# Mutating an antibody Fv against a fungal glycoside hydrolase

The binder covered a patch of helices and loops on a glycoside hydrolase from the leotiomyceta fungi. The loops offered charged and polar side chains, while the neighboring helical face included alanines and a methionine. All structures and binding outcomes here were computed, and none was checked by experiment.

Target sequence: MSWFTWIALVVALQVVHQVHARAVFAHFMVTNSENYTLTDWEKDMKLAQSAHIDTFALNMAYLDKANDASVAMAFTAANTVGFKLLFSFDYAGNGAWDQAAVIKMIQQYGSNGAYFLCLINLI

Starting heavy and light chains: VH: QVQLVQSGAEVKKPGASVKVSCRASGYTFTFLQISWVRQAPGQGLEWMGWILLDIGLTDYSQKLQGRVTMTTDTSTNTVYMELRTLQSDDTAVYYCARISGYGGYSDEEGRRSVWGQGTTVTVSS VL: DVVMTQSPLSLPVTLGQPASISCRSSQSLLNLRGNTRLNWFQQGPGQSPRRLIYKVSNRASGVPDRFSGSGSGTDFTLKISRVEAEDVGVYYCMQDVRYPDTFGGGTKVEIK

Folding the sequences together gives this model.
Amino acid sequence: MSWFTWIALVVALQVVHQVHARAVFAHFMVTNSENYTLTDWEKDMKLAQSAHIDTFALNMAYLDKANDASVAMAFTAANTVGFKLLFSFDYAGNGAWDQAAVIKMIQQYGSNGAYFLCLINLI
Amino acid sequence: QVQLVQSGAEVKKPGASVKVSCRASGYTFTFLQISWVRQAPGQGLEWMGWILLDIGLTDYSQKLQGRVTMTTDTSTNTVYMELRTLQSDDTAVYYCARISGYGGYSDEEGRRSVWGQGTTVTVSS
Amino acid sequence: DVVMTQSPLSLPVTLGQPASISCRSSQSLLNLRGNTRLNWFQQGPGQSPRRLIYKVSNRASGVPDRFSGSGSGTDFTLKISRVEAEDVGVYYCMQDVRYPDTFGGGTKVEIK
């Protein structure tokens, strides 16, 4: 491998790292949104934007009912206010996620315009 | 004041389908969660599933999976429950109701939870 | 599935006397936010059910003070301090902590 190939790899890694480092994420526990309305989501996202936070990492416990309606609201709000979301599957809260349930969540939301496209979308 | 009004009674033969409507009125809302519950004659209550009126997201009981479909018409604030391949043990009163929900309405739902009047579905040959 | 077991199945009561209905769940009804999601419904003869109690002890809108709920963990109780004629019907406990939402088998309250 030539030293030019090493430089190109380092530059490519630096560019990818800079993109991720300039995206500012906040951890958001979905269970805390069980009583959220659509307006509550919009307010939280606008407040986050005013603090230069671009994205929520939605932390979801397995079988939490908030993962259904409240996550659906979050995506509607994010599309309205121009905010981004990604999933953080919590294996500690209610135990391990069933693989089919993870796939279902990703299939339901992964192509949504508000879903953040980044390397941390790994399962 | 929130109201849920259901379509009228139905008599069906085994193997047919039934589609029951439930119209919501009397409130301003987004992401209204409507559950369907049925009660066979002389029996208790059985949860069938729920639908979010605004977006049509659903979850069905495992027992009914494959036979039930719930849909919405947001222009009329109406949800529909369709049960296919009817058998005699599907004879029941079918209710739409606000009995549980997440996404901003759990305590308010406890104060304002409502049930439709019920729709009797009779399956007989 | 969470199994909800009620007792008694039938409860004949004298007007003006107290009544007590038990509900037992097969597992804890505590959710991740620390709320116990146990509900009570009443169904009068020929009527739709109506909610009496949510989150163990909170009365729904329009429910008289004579109805009270208590309990924790897996053991819950609905009490009627003084039974009135309008209280006849079937009472159901219900959990909504996890799908499927499940109901107890019912307790029929009737006047002696």

Numbering runs sequentially along each chain rather than following an antibody scheme. Binder residues are marked heavy or light, and residues without a chain label belong to the target. Each variant was compared with the working design, meaning the best one up to that point.

## Heavy G103F and light N31L

Heavy G103 in CDR-H3 made a backbone-to-backbone hydrogen bond with E34, and light N31 in CDR-L1 hydrogen-bonded to the same glutamate. Replacing them with phenylalanine and leucine put the variant far behind in the prediction, with no reliable placement on the target. Leucine cannot donate a side-chain hydrogen bond, and phenylalanine may have crowded the loop, but their effects could not be separated.

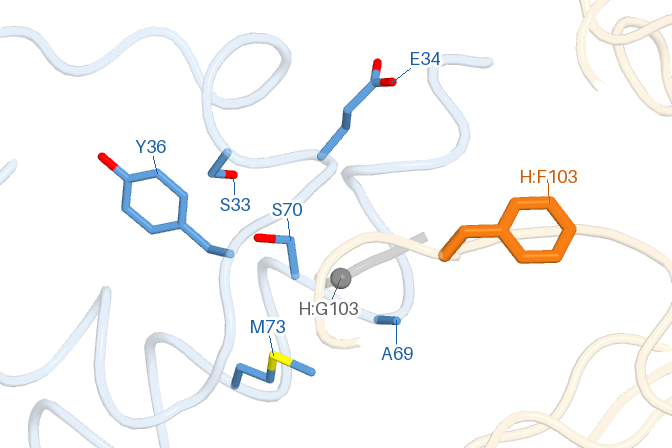
Heavy G103F near E34 and Y36, with the variant laid onto the earlier pose, the old side chain gray, the new one orange and target residues blue. The close-ups each come from a single predicted structure, whose polar contacts are dashed; the text counts only contacts that most of the models share.

## Heavy Y105T, light A60D and light R98W

Heavy Y105 in CDR-H3 only grazed T37 and M73, light A60 in CDR-L2 had no consistent contact, and light R98 in CDR-L3 brushed K65. Computed binding went up, and all three mutations entered the working design.

Light W98 lay against L63, D64 and N94, while its neighbors light V97 and light Y99 gained backbone hydrogen bonds with K65 and L63. Heavy T105 stayed peripheral and light D60 out of contact, and some packing by heavy Y102 and light L32 was lost. A broad ring plausibly suited this loop better than a positive charge beside K65, though the tryptophan was not tested alone.

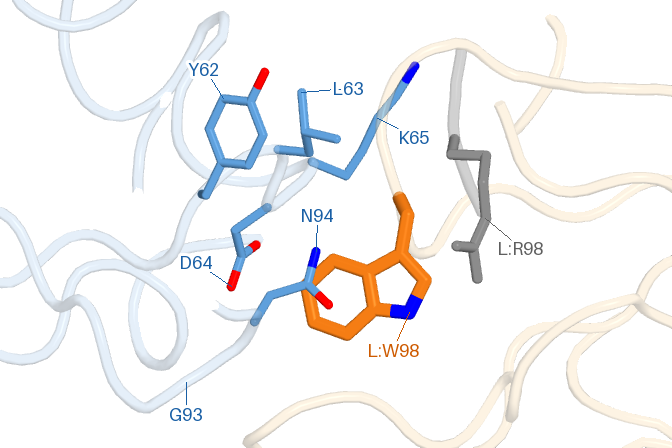
Light R98W with L63, D64, K65 and N94.

## Heavy L57G

Heavy L57 in CDR-H2 rested against Q108 on a target helix. Removing its side chain was predicted to be severely damaging. Glycine hardly reached Q108, heavy F31 lost A72, light R33 lost N32, and heavy D59 came near the like-charged D68. Heavy R111 picked up N35, but the leucine had apparently helped seat the wider interface.

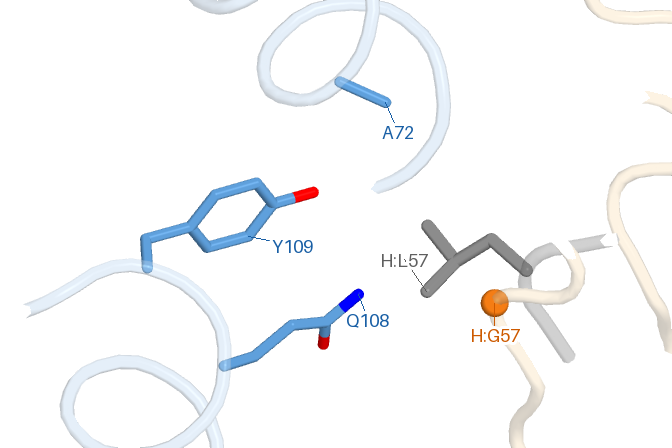
Heavy L57G beside A72, Q108 and Y109.

## Heavy L57V and light D96S

Here the leucine against Q108 became valine, and light D96, a CDR-L3 residue in marginal contact with K65, became serine. The pair was far inferior by the score, and the model could not settle on a binding arrangement. Valine, like glycine, may have been too short, but losing a negative charge near K65 could also have been responsible.

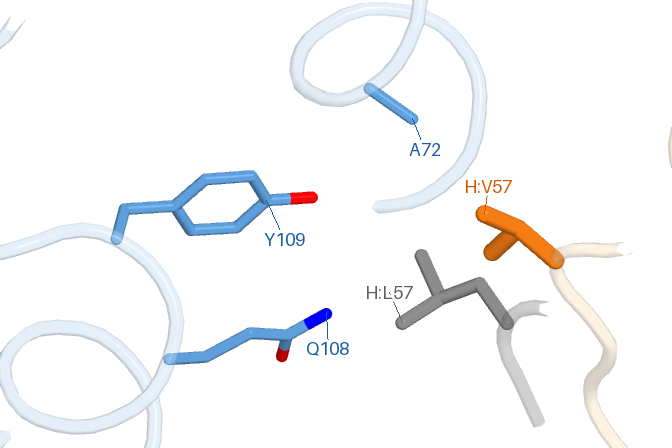
Heavy L57V with A72, Q108 and Y109.

## Light W98K and light Y99P

Light W98 covered L63, D64 and N94, and light Y99 met L63 through both packing and a backbone hydrogen bond. Computed binding fell sharply with lysine and proline in their places.

The lysine found no lasting partner. Proline still touched L63 but, having no backbone NH, lacked the hydrogen bond. The bond from light V97 to K65 and a salt bridge from heavy D59 to K104 also disappeared. CDR-L3 probably needed its ring, its backbone pairing, or both.

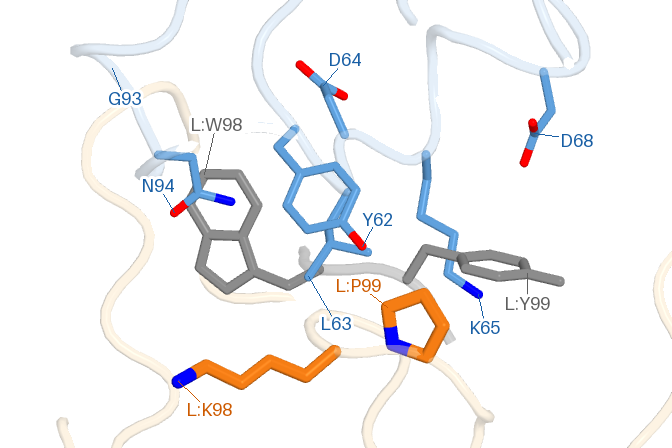
Light W98K and Y99P facing L63, D64, K65 and N94.

## Heavy Y102G

In the working design, heavy Y102 of CDR-H3 only skimmed E34 and N35. The glycine variant came out far behind in the prediction, while keeping a faint contact with E34. So small a contact change did not explain the result, though the ring may have supported the shape of CDR-H3.

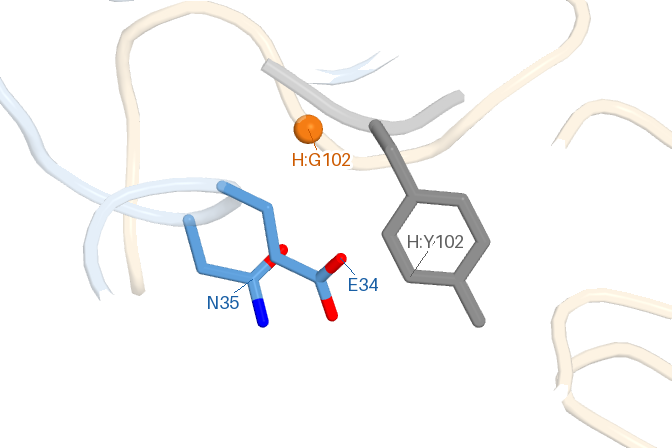
Heavy Y102G near E34 and N35.

## Heavy Q33P and light V97L

Heavy Q33 in CDR-H1 lightly touched K65, D68 and A69, and light V97 paired its backbone with that of K65. Together the mutations were predicted to be very damaging, and no trustworthy complex emerged. Proline could have distorted the heavy chain, or leucine could have disturbed CDR-L3, but neither was isolated.

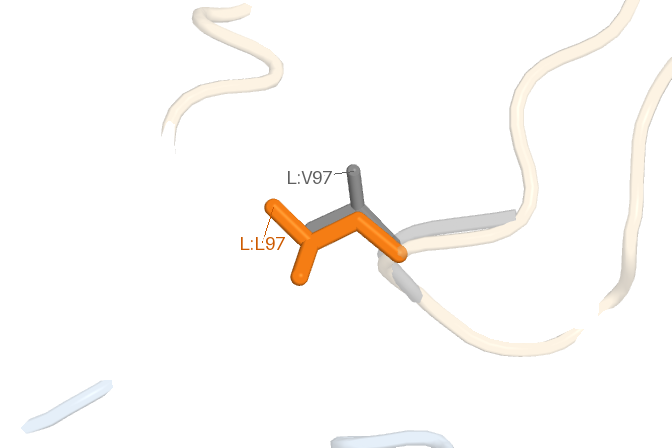
Light V97L, with no target residue close enough to be drawn.

## Heavy T105N

Heavy T105 sat at the fringe of N35, Y36 and T37. Asparagine was predicted to be tolerated, without an advantage, so threonine stayed. The new residue only grazed N35, while heavy F31 gained contact with L38 and light N35 bonded to E34. This edge position seemed to accept either small polar side chain.

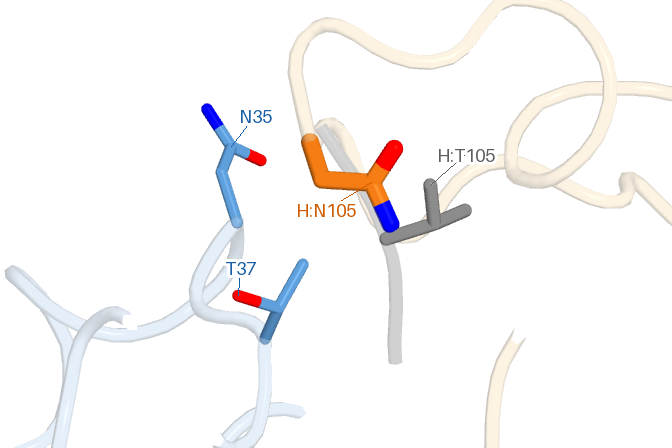
Heavy T105N next to N35 and T37.

## Light L32Q

Light L32 in CDR-L1 lay against T31 and G93. With glutamine there, computed binding stayed about level, and leucine was retained. Glutamine kept those contacts, added M29 and A61, and hydrogen-bonded to T31 and D90, while light N35 bonded to E34. The cost of stripping water from a polar amide may have offset the new bonds.

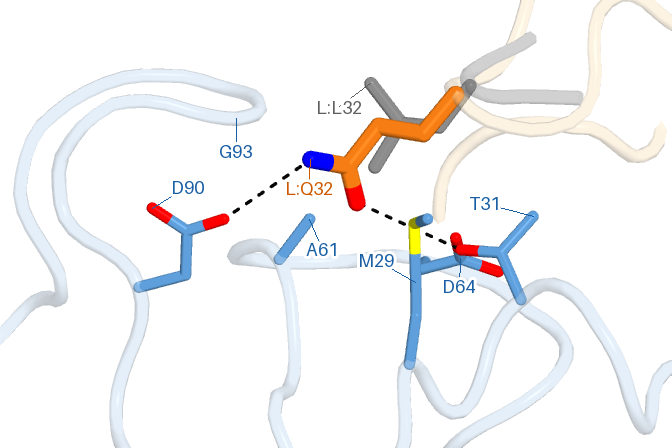
Light L32Q among M29, T31, A61, D90 and G93.

## Heavy S106L and light D96N

Heavy S106 in CDR-H3 had only a glancing contact with N35, as light D96 did with K65. This variant was greatly inferior by the score and had no dependable docked position. Added bulk near N35 and lost charge near K65 were both possible causes.

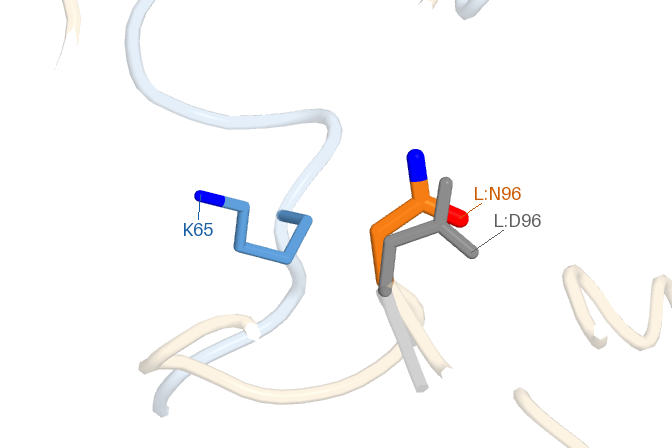
Light D96N beside K65.

## Light D96N alone

This variant changed only the aspartate at the edge of K65, keeping its size but neutralizing it. Computed binding dropped steeply, and again the binder could not be placed with confidence.

That mutation was therefore enough to account for the previous result, leaving heavy S106L unjudged. Since the serine variant also lacked this charge, attraction to K65 probably mattered more than the light contact suggested.

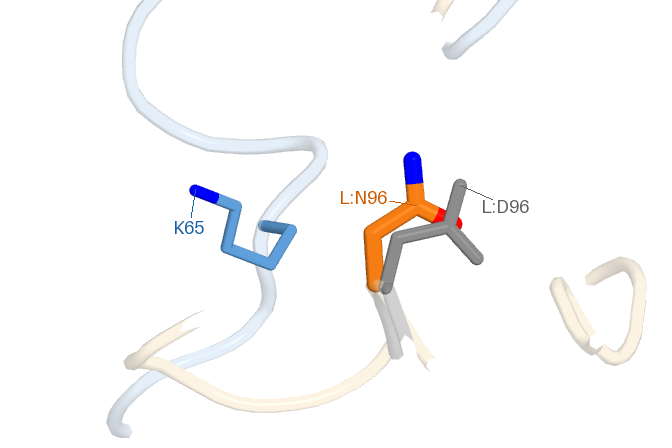
The single mutation light D96N with K65.

## Heavy G103K

Heavy G103 still shared a backbone hydrogen bond with E34. Lysine came out behind in the prediction. It lost that bond and held no stable target contact despite the acidic residues nearby, and heavy D59 approached D68. As with phenylalanine earlier, a side chain may have obstructed the close backbone approach that glycine allowed.

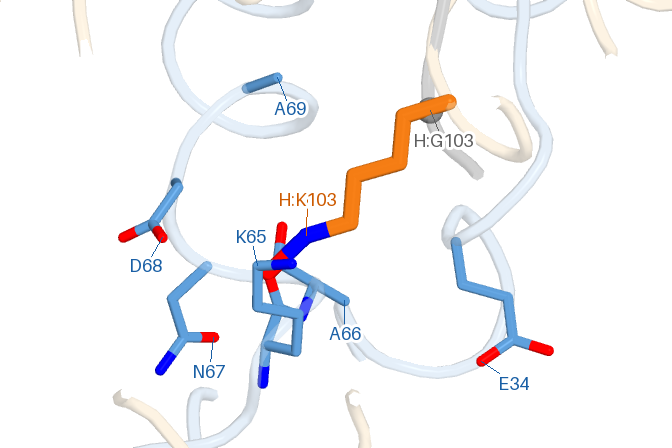
Heavy G103K near E34, K65, A66 and D68.

## Light R33S and light R37Q

Both CDR-L1 arginines formed salt bridges with E34, and light R33 also leaned on T31, N32 and E34. Neutralizing the pair lowered computed binding.

Serine hydrogen-bonded to T31 and N32, while glutamine scarcely reached E34. Light N35 bonded to E34, and heavy Y102 gained K65 and A66. These additions apparently could not replace the positive charge around the glutamate.

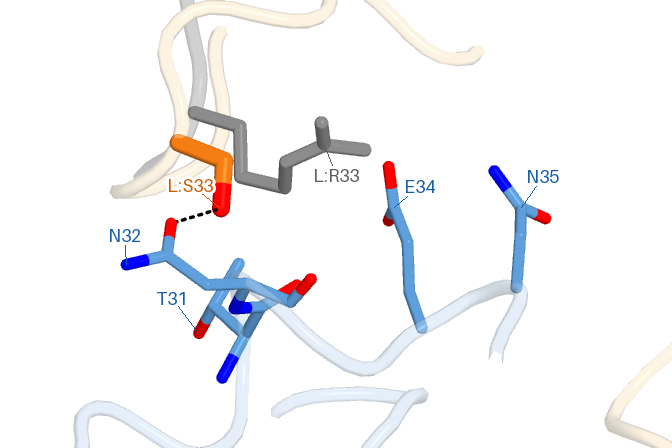
Light R33S with T31, N32, E34 and N35.

## Light Y99W

Light Y99 touched L63 and hydrogen-bonded to its backbone. Tryptophan was predicted to be advantageous and joined the working design.

It preserved both interactions, extended its packing to K65 and hydrogen-bonded to D68. The indole likely suited this spot by offering a larger face to the lysine's hydrocarbon stem and an NH to the aspartate. Heavy Y102 also gained K65, heavy T58 bonded to K104, and a backbone bond to K65 passed from light V97 to light D96.

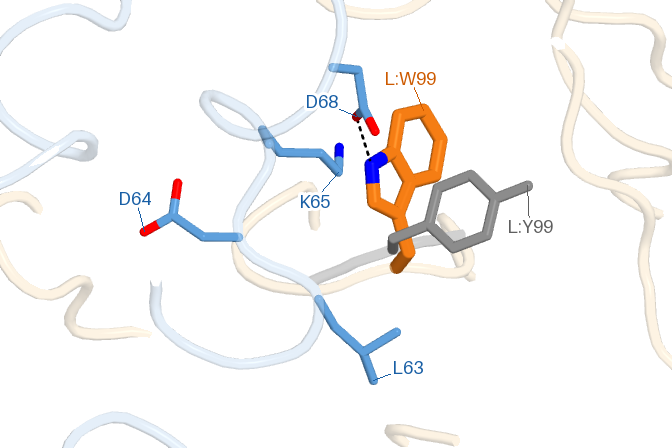
Light Y99W against L63, K65 and D68.

## Heavy Q33L and light R33K

Heavy Q33 brushed D68 and A69, while light R33 contacted T31 and N32 and formed a salt bridge with E34. The variant came out ahead in the prediction, and both mutations were carried forward.

Lysine kept the salt bridge and the N32 contact, and leucine only grazed D68. Heavy S100 gained a hydrogen bond to K65, heavy Y102 reached A66, and light N31 bonded to E34, though light D96 lost its backbone bond. The benefit may have come from neighbors settling better, and neither mutation could be credited alone.

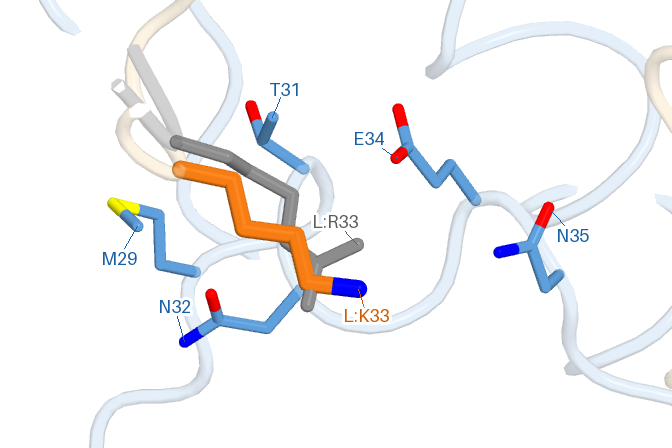
Light R33K near T31, N32 and E34.

## Heavy S100T, heavy G104L and light D101E

In CDR-H3, heavy S100 hydrogen-bonded to K65 and heavy G104 skirted Y36, T37 and M73. Light D101 in CDR-L3 formed a salt bridge with K65. Enlarging all three gave a variant inferior by the score, and it was not kept.

Threonine and glutamate preserved the bonds to K65, while leucine made only faint contacts. Light N35 bonded to E34, but that glutamate lost its packing with heavy Y102 and its salt bridge with light K33. The extra bulk may have shifted the loops around E34.

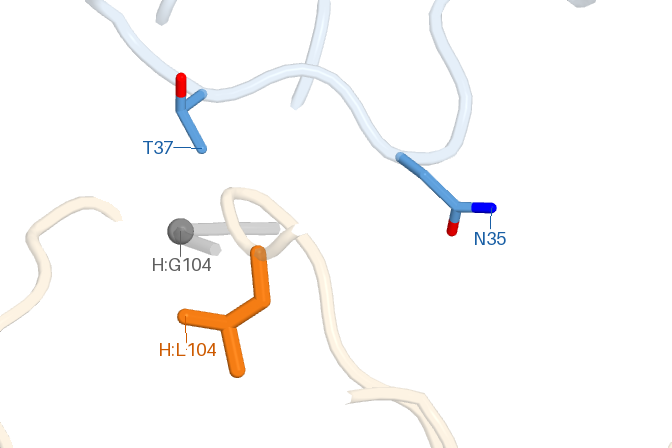
Heavy G104L near N35 and T37, with the old binder laid onto the new pose.

## What the predictions favor on this target

The best design carried heavy Q33L and Y105T with light R33K, A60D, R98W and Y99W. It was far ahead of the start in the prediction, with a confidently modeled interface.

Final heavy and light chains: VH: QVQLVQSGAEVKKPGASVKVSCRASGYTFTFLLISWVRQAPGQGLEWMGWILLDIGLTDYSQKLQGRVTMTTDTSTNTVYMELRTLQSDDTAVYYCARISGYGGTSDEEGRRSVWGQGTTVTVSS VL: DVVMTQSPLSLPVTLGQPASISCRSSQSLLNLKGNTRLNWFQQGPGQSPRRLIYKVSNRDSGVPDRFSGSGSGTDFTLKISRVEAEDVGVYYCMQDVWWPDTFGGGTKVEIK

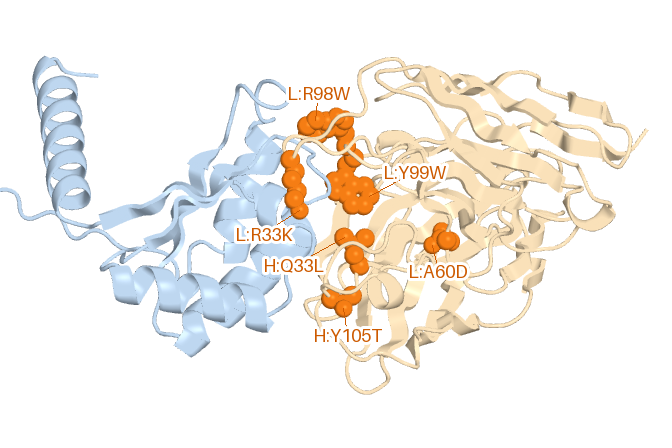
The final complex, with the target pale blue, the binder pale orange and side chains that differ from the start as orange spheres.

The predictions favored opposite charges around two target residues. E34 was held by positive light K33 and light R37, with a hydrogen bond from light N31. K65 was held by acidic light D96 and light D101, with a hydrogen bond from heavy S100.

The loop around L63 favored tryptophans at light 98 and 99, together with backbone pairing from light 97 and 99. On the helices, heavy F31, heavy W50, heavy L52 and heavy L57 supplied large hydrophobic side chains. CDR-H3 did best with tyrosine at heavy 102 and glycine at heavy 103, whereas heavy 105 and light 32 allowed some variation.

The clearest things to avoid were neutralizing light D96, removing both positive charges beside E34, stripping heavy L57 or heavy Y102 to glycine, and adding a large side chain at heavy 103. Prolines at heavy 33 and light 99 also appeared in poorly predicted variants, though only alongside other mutations.